Mutating a nanobody against a Bacteroidota cupin

The target is a cupin type-1 domain-containing protein from Bacteroidota, possibly a single domain of it.

Target sequence: MLEGDPSKEGPFTVRLQMPANYTIPPHTHPTIEHVTVIEGSAYFGMGNTLNRGAAKQLKRGGYAVLPANMAHYAFSKSRAVVQVHGMGPFAITYINPADDPRNKH

Starting nanobody, numbered sequentially along the chain: QVQLQESGGGLVQAGGSLRLSCAVSGSSSLLYSMDWYRQAPGKQRELVASLYIDGSTKYADSVKGRFTITRDNAKNTVYLQMNSLKPEDTAVYYCHAQPPGRGDDGRYPDYWGQGTQVTVSS

A model of the two together, with the target as the first chain:
């Protein structure tokens, strides 16, 4: 954790490890999301439907901006570390509710 | 790799309090849903409390009003404050983390701690 708290108002910066062969399905955030690849590579695509062929690869140092309320997805092939920076409150709303891991409790 | 380590369990008299800690290493836990589960001898593991990334919480009915889940962002640590403890709260308590994505095999990767024993004497 680098700065702030994504559950509260104000800026936050966190680092997430993505395991190998890992996908964050199409979703939106209420606020703008800035991503920087710190280690490895990650793939980012726009839209309501996962399309791995349309995703852009970001390598170490790669940077992308994911606008508020715009559907997007991300995936890894090998282990990666991604830095996420934005403004809280930060939330994840999945385009397909069945993709939400929270619905398993 | 991501690891969860619980601490703070022990023996306490009924009516007492304990605070459990779950230290997370290898990744920030701030974009995970964080949960506490417990398992008493001879019973199935049950969800006790959840803390979602938006800050919202959920509690089992049996602990509502007595237990509180919180997070210290600077320490990357999740807590379970347990008040008004009852003998029925005796169990091994497990920290659990649910990342927002899934593996290519369709499963949701998750992480578990090894557990910490809480024993409430009458």
């Amino acid at each position: 954790m680098l700065e702030g708290d994504p559950s509260k108002e104000g800026p936050f910066t966190v680092r997430l490890q993505m395991p190998a062969n890992y996908t964050i399905p199409p979703h939106t955030h209420p606020t703008i999301e800035h991503v920087t690849v710190i280690e490895g590579s990650a793939y980012f695509g726009m839209g309501n439907t996962l399309n791995r062929g349309a995703a852009k690869q970001l390598k170490r140092g790669g940077y992308a901006v994911l606008p508020a309320n715009m559907a997007h997805y991300a995936f890894s092939k090998s282990r990666a570390v991604v830095q996420v920076h934005g403004m809280g409150p930060f939330a994840i709303t999945y385009i397909n509710p069945a993709d939400d891991p929270r619905n398993k409790h | 790799q991501v690891q969860l380590q619980e601490s703070g369990g022990g023996l306490v008299q009924a009516g007492g309090s304990l605070r459990l800690s779950c230290a997370v290493s290898g990744s920030s836990s701030l974009l995970y849903s964080m949960d506490w589960y417990r398992q008493a001898p001879g019973k199935q593991r049950e969800l006790v409390a959840s803390l979602y990334i938006d800050g919202s919480t959920k509690y089992a009915d049996s602990v509502k009003g007595r237990f509180t889940i919180t997070r210290d962002n600077a320490k990357n640590t999740v807590y379970l404050q347990m008040n008004s403890l009852k003998p029925e709260d005796t169990a091994v308590y497990y920290c659990h983390a649910q990342p927002p994505g899934r593996g290519d095999d369709g499963r949701y990767p998750d992480y578990w701690g090894q557990g910490t024993q809480v024993t409430v004497s009458s």

All structures and outcomes here were computed by prediction, and none was measured in an assay.

The first round, L31Y/Y108A, left predicted affinity about the same, so the starting design remained the running best. In CDR1, Leu31 had packed against target Val14, Leu16, Val84 and Phe90; in a shifted pose, tyrosine met Leu16, His29 and Phe90. In CDR3, alanine gave up Tyr108's contacts with target Ala98, Asp99, Pro101 and Lys104. Either these were dispensable or other changes offset them.

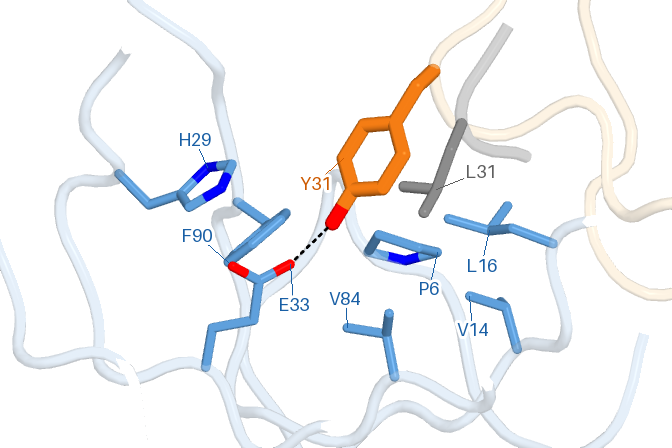
L31Y near target Val14, Leu16 and Phe90, with the old side chain gray, the new one orange and target residues blue. In every panel, a dashed line is a polar contact in that particular model; the text counts only contacts that most of the models share.

G26V/Y32K brought a large predicted loss and was dropped. In CDR1, Gly26 had grazed target Gln17, and Tyr32 had rested on target Leu16. No reliable pose emerged, but valine restricts the backbone and lysine puts charge beside a hydrophobic residue, so either could have been responsible.

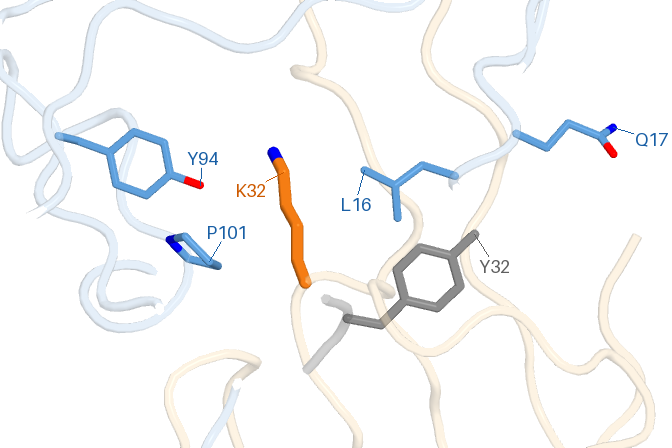
Y32K with target Leu16 and Gln17.

S33E/D104P was predicted to bind worse and was set aside. CDR1 position 33 stayed at the fringe of the interface. In CDR3, Asp104 had made a backbone hydrogen bond with target Asn21 and a salt bridge with target Arg52. Proline, lacking both charge and an amide hydrogen, only packed against Asn21, which may explain the loss.

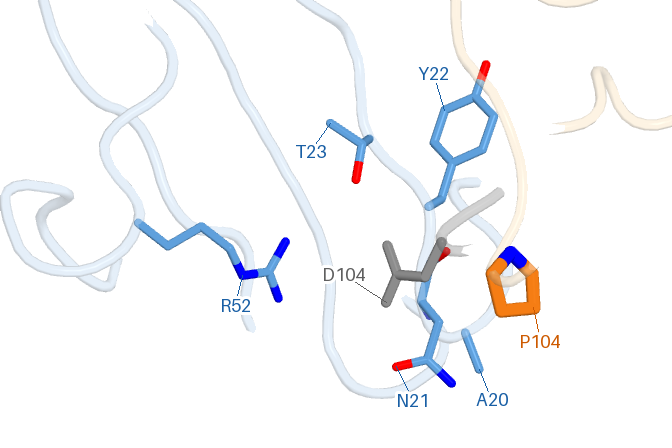
D104P with target Asn21 and Arg52.

With Q98F/R102Y, both in CDR3, predicted affinity was higher, and this became the running best. Gln98 had touched only target Pro101, whereas phenylalanine also reached target Arg102 and His105. Binder Tyr102 kept the backbone bond to target Thr23, trading the arginine's salt bridge with Asp99 for packing on Thr23 and Pro25. The added packing apparently outweighed that bridge and the hydrogen bonds lost by binder Ser27 and Ser28.

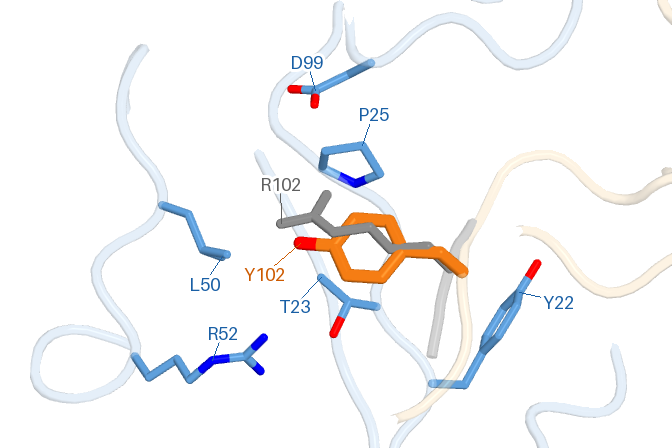
R102Y with target Thr23, Pro25 and Asp99.

L31Y/Y52L was predicted to impair binding and was not kept. Tyr31 retained the leucine's hydrophobic partners and added target Val84. In CDR2, Leu52 lay against target Arg102 as tyrosine had, while binder Pro100 lost target Ile92. Since L31Y had earlier been part of a neutral pair, suspicion fell on removing the ring at 52, which could lie flat against arginine.

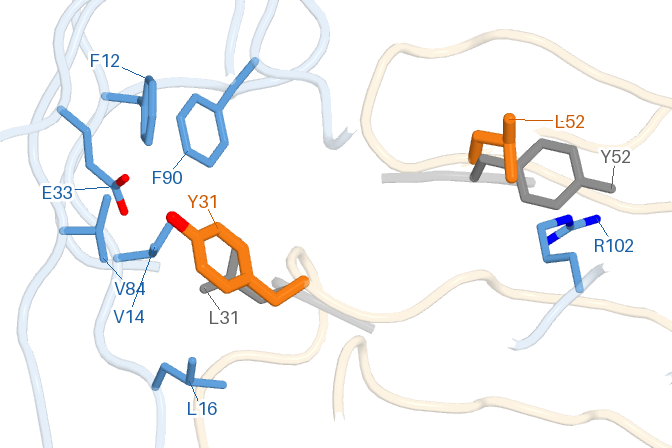
L31Y/Y52L with target Leu16, Val84, Phe90 and Arg102.

Predicted affinity was much lower for D54F/P100S, which was discarded. CDR2 Asp54 had touched target Ala91; phenylalanine added Pro6, Phe90, Ile92 and a backbone bond with Ser7. In CDR3, Ser100 gained a bond to target Tyr22 but lost the proline's packing on Ile92. Binder Leu31 and Ile53 both lost target Phe90, so the new ring may have displaced useful contacts.

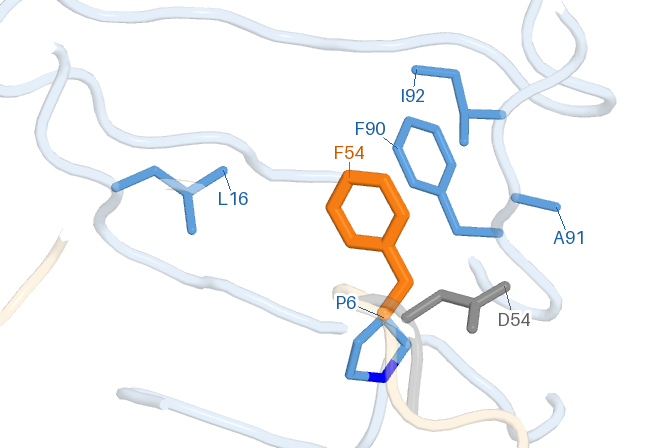
D54F with target Pro6, Phe90 and Ile92, the old binder overlaid on the new pose.

D35Y/P100L gave a large predicted loss and went no further. CDR1 Tyr35 packed on target His105, which aspartate had only brushed. Leu100 kept target Ile92 and added Ile24 and Tyr22, but binder Leu30, Leu31 and Phe98 each lost a contact. Both replacements of Pro100 had now accompanied large predicted losses, suggesting that its rigidity helped shape CDR3.

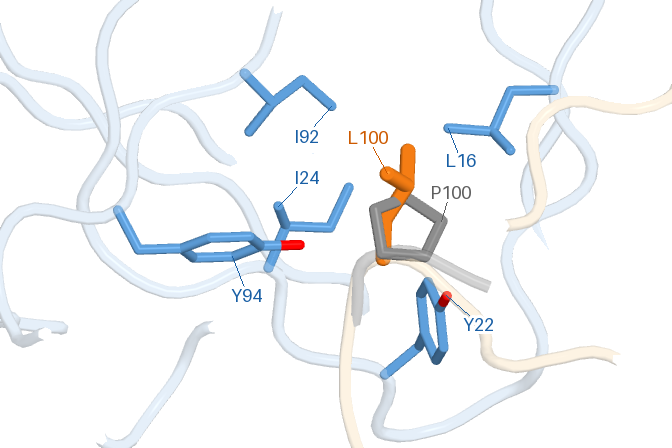
P100L with target Tyr22, Ile24 and Ile92.

S29T/Y108L was predicted to improve binding and became the running best. CDR1 Thr29 just reached target Arg15, where serine had no stable contact. Leu108 kept target Pro101 but gave up the tyrosine's contacts with Asp99 and Lys104. Binder Tyr102 now hydrogen-bonded to the backbone of target Asp99, and binder Asp35 to target His105. The smaller residue at 108 may have made room, though neither mutation was tested alone.

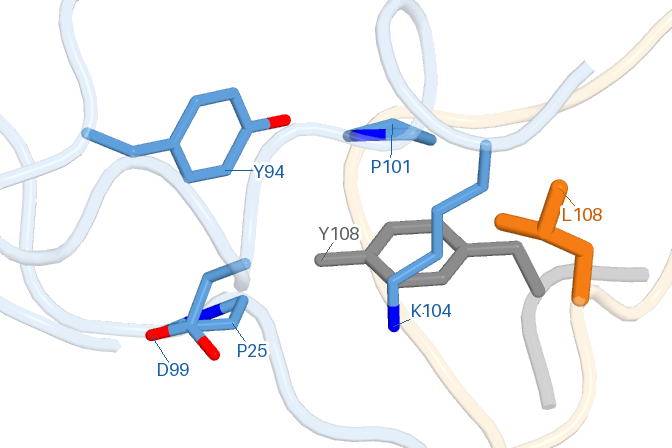
Y108L with target Asp99, Pro101 and Lys104.

L30N/D54E was predicted to bind worse and was dropped. CDR1 Asn30 still lay against target Pro6 and Val14, while Glu54 exchanged packing on target Ala91 for a salt bridge with target Arg102. Placing a polar amide on a hydrophobic patch plausibly cost more than the bridge returned.

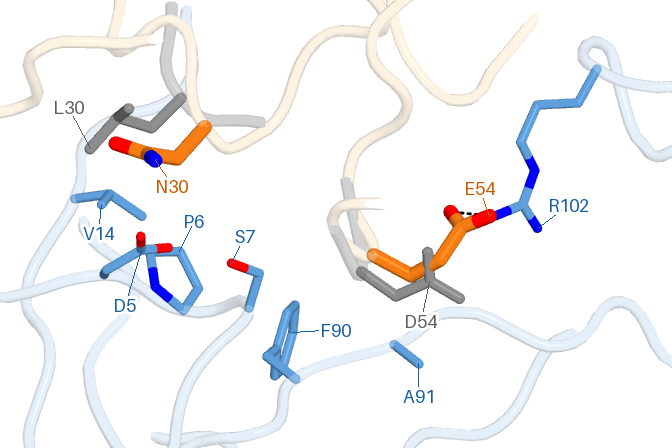
L30N/D54E with target Pro6, Val14, Ala91 and Arg102.

For L30R/G101T, predicted affinity was far lower, and the running best stood. The complex could not be modelled with confidence. Arginine, like asparagine, would be a poor match for Leu30's nonpolar partners, target Pro6 and Val14. In CDR3, Gly101 had bonded through its backbone to target Tyr22, perhaps in a conformation that threonine could not adopt.

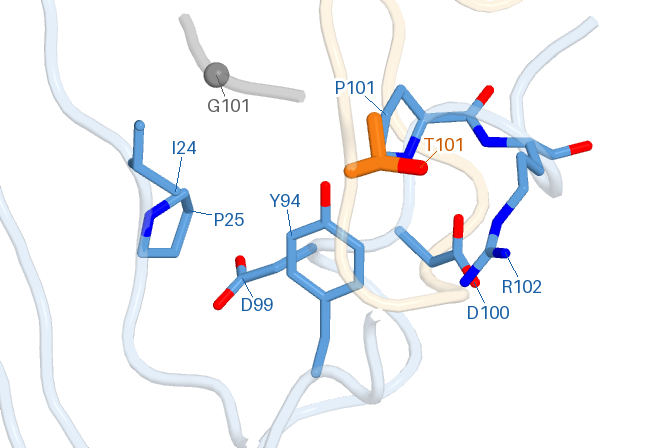
G101T with target Ile24, Pro25 and Tyr94, the variant overlaid on the earlier pose.

F98D/P109F was predicted to impair binding severely and was discarded. Phe98 had covered target Pro101, Arg102 and His105, and CDR3 Pro109 had rested on target Pro19 and Tyr22. With no trustworthy pose, the cause was uncertain: aspartate removed nonpolar surface, while phenylalanine replaced a compact, rigid residue with a bulky one.

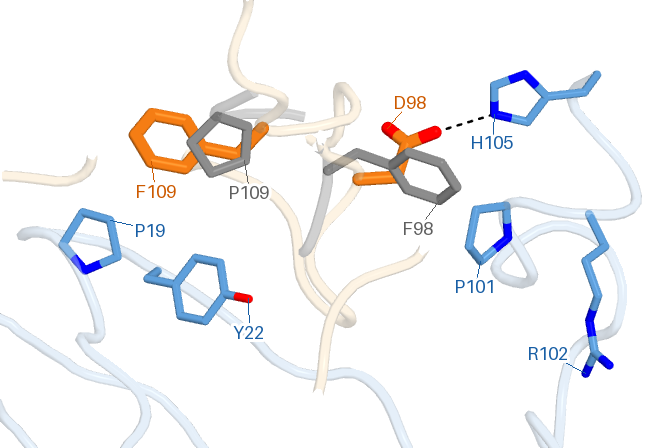
F98D/P109F with target Pro19, Tyr22, Pro101 and His105.

Y52L/Y102L produced a predicted loss and was not carried forward. Leu52 again stayed against target Arg102. Binder Leu102 held on to target Thr23, Pro101 and Lys104 but lost the tyrosine's contacts with Pro25 and Asp99. That smaller footprint may have mattered, although Y52L had now appeared in both this loss and an earlier one.

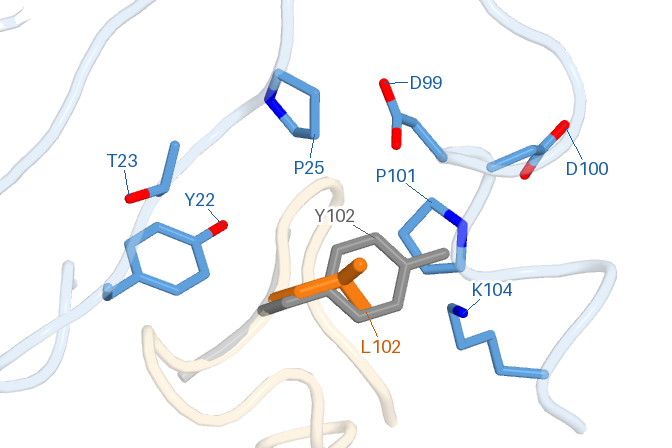
Y102L with target Thr23, Pro25 and Asp99.

D54K/F98M was predicted to bind far worse and was set aside. No dependable pose showed what replaced the packing of Asp54 on target Ala91, or of Phe98 around target Pro101. Lysine may have been repelled by target Arg102, which Glu54 had reached, and flexible methionine may have fitted less snugly than the ring.

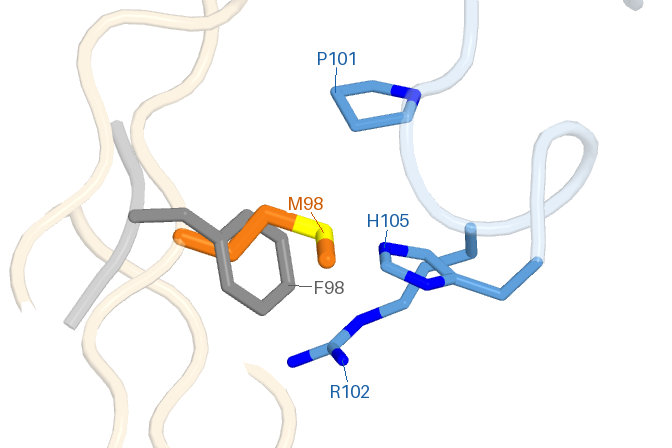
F98M with target Pro101, Arg102 and His105.

F98Y/Y102F led to a large predicted loss, leaving the running best unchanged. Tyr98 kept target Pro101 but lost target Arg102 and His105. Binder Phe102, without a hydroxyl, lost the hydrogen bond to target Asp99, along with packing on Pro25. Moving one hydroxyl between positions thus seemed to disturb both sites.

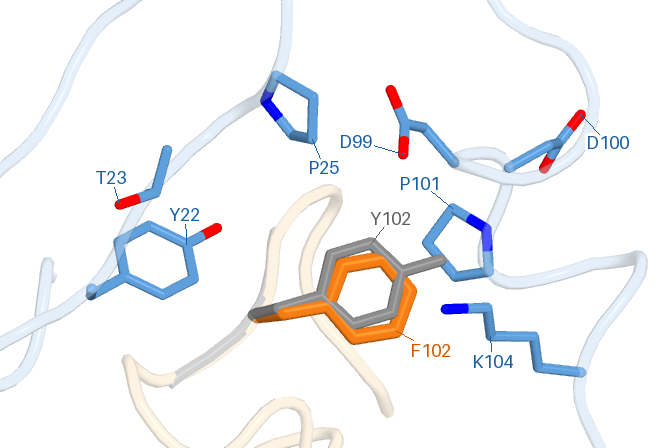
Y102F with target Pro25, Asp99 and Pro101.

Predicted affinity was lower with F98Q/D104P, which was also dropped. Gln98 again touched only target Pro101, and Pro104 again lacked the backbone bond to target Asn21. Binder Tyr102 and Leu108 also came away from target Pro101, suggesting a looser CDR3.

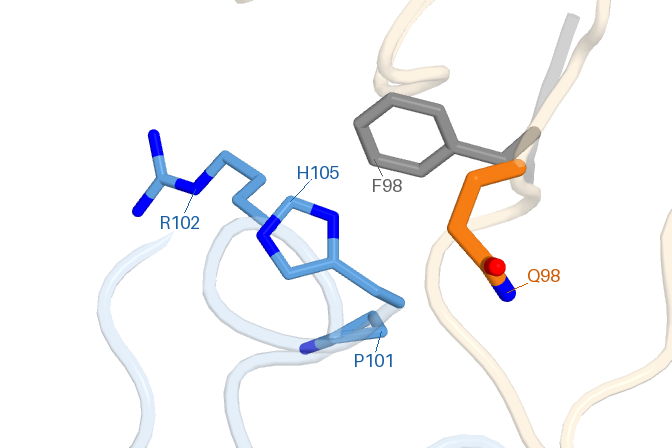
F98Q with target Pro101, Arg102 and His105.

F98I/Y102R delivered a large predicted gain and became the running best. The pose shifted, and Ile98 packed on target Pro101, Lys104 and His105. Binder Arg102, the starting residue restored, left the tyrosine's site around target Thr23 and Asp99 to lie against Asn96 and Ala98. Binder Val2 gained target Pro19, and Gly26 and Ser27 bonded to target Gln17, while some contacts with target Phe90, Ala91 and Asp5 disappeared. The benefit probably came from this reseating, which could not be credited to either mutation alone.

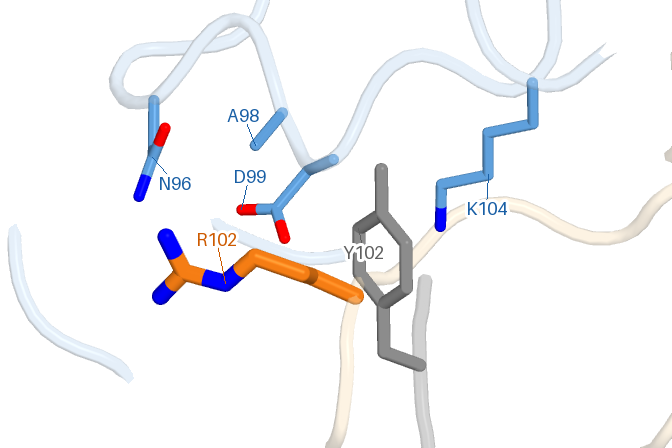
Y102R with target Asn96 and Ala98, the old binder overlaid on the new pose.

R107Y/L108W, in CDR3, was predicted to bind much worse and was discarded. Arg107 had no stable target contact, but Leu108 now sat against target Asn21 and Tyr22. The variant yielded no credible pose; tryptophan may have been too large for that site.

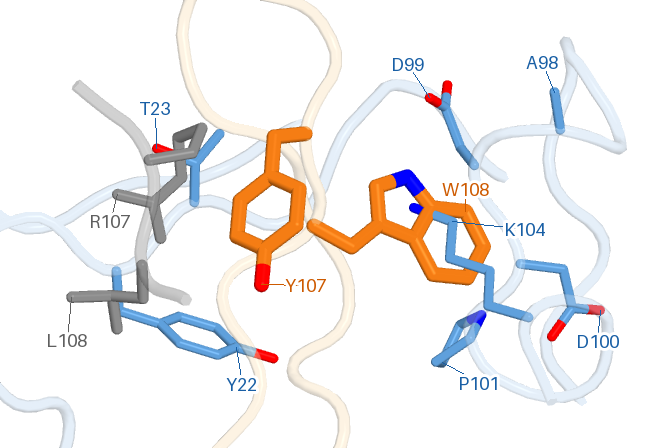
R107Y/L108W with target Tyr22 and Thr23, the variant overlaid on the earlier pose.

Y32H/Y52R caused a large predicted loss and was not kept. Tyr32 had packed on target Tyr22; histidine instead met target Asp100 and Pro101 as the pose moved. Tyr52 had hydrogen-bonded to target Tyr94 and packed on target Pro101 and Arg102. Arginine kept only the last contact, placing like charges together, which probably contributed.

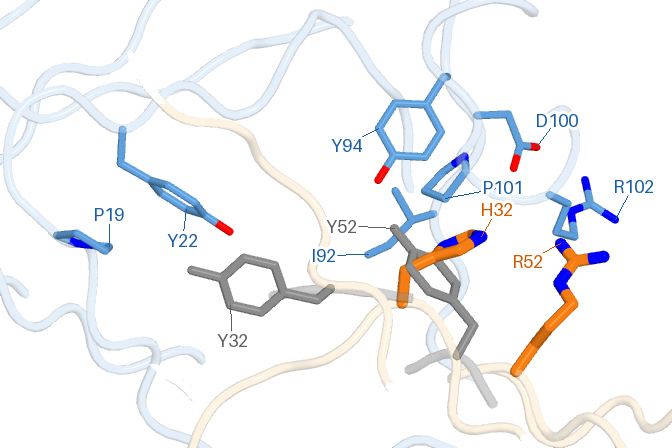
Y32H/Y52R with target Tyr22, Tyr94, Asp100 and Arg102.

S27L/Y52E was predicted to impair binding greatly, so the running best held. In CDR1, leucine lost Ser27's hydrogen bond to the backbone of target Gln17 and its packing on Pro19, and binder Ser28 also let go of Gln17 as the pose shifted. Glu52 formed a salt bridge with target Arg102 but lost Tyr94 and Pro101. Complementary charge was apparently not enough to offset these losses.

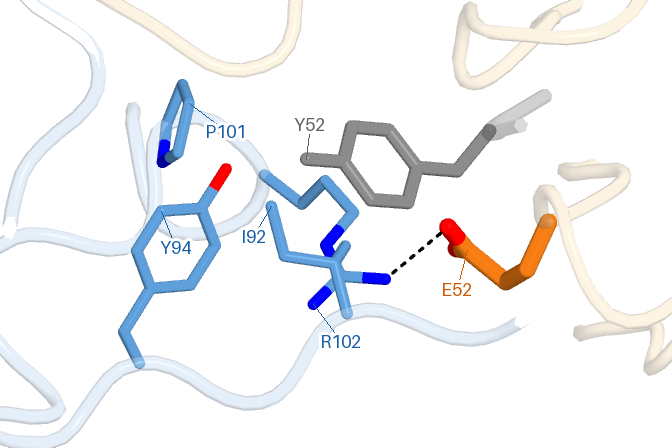
Y52E with target Tyr94, Pro101 and Arg102.

The overall best came from the F98I/Y102R round. It differed from the start by S29T/Q98I/Y108L, had a confidently modelled interface and was predicted to bind far better.

Final sequence: QVQLQESGGGLVQAGGSLRLSCAVSGSSTLLYSMDWYRQAPGKQRELVASLYIDGSTKYADSVKGRFTITRDNAKNTVYLQMNSLKPEDTAVYYCHAIPPGRGDDGRLPDYWGQGTQVTVSS

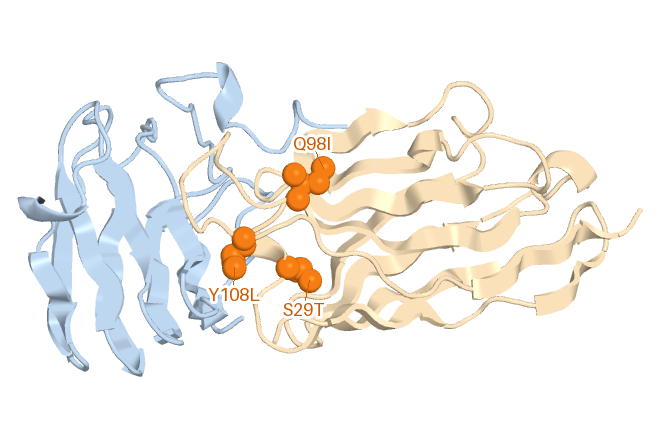
The whole final complex, with the target pale blue, the binder pale orange and side chains that differ from the start as orange spheres.

Because mutations came in pairs, the preferences at single positions are inferences. In CDR1, the predictions favor Gly26, Ser27 and Ser28 hydrogen-bonding to target Gln17, Leu30 on the nonpolar patch of target Pro6, Val14 and Leu16, and Leu31 and Tyr32 against target Tyr22. In CDR2, they favor tyrosine at 52, whose ring and hydroxyl together engaged target Tyr94, Pro101 and Arg102, with Ile53 on target Pro6 and Phe90 and acidic Asp54 beside target Arg102.

In CDR3, they favor isoleucine at 98, paired with arginine at 102, against target Pro101, Lys104 and His105. They also favor keeping Pro100 and Gly101, which probably shape the loop, and a moderately sized leucine at 108 against target Asn21 and Tyr22. They weigh against polar residues at 30, positive charge at 52 or 54, proline at 104, tryptophan at 108, and trading established packing for a lone salt bridge.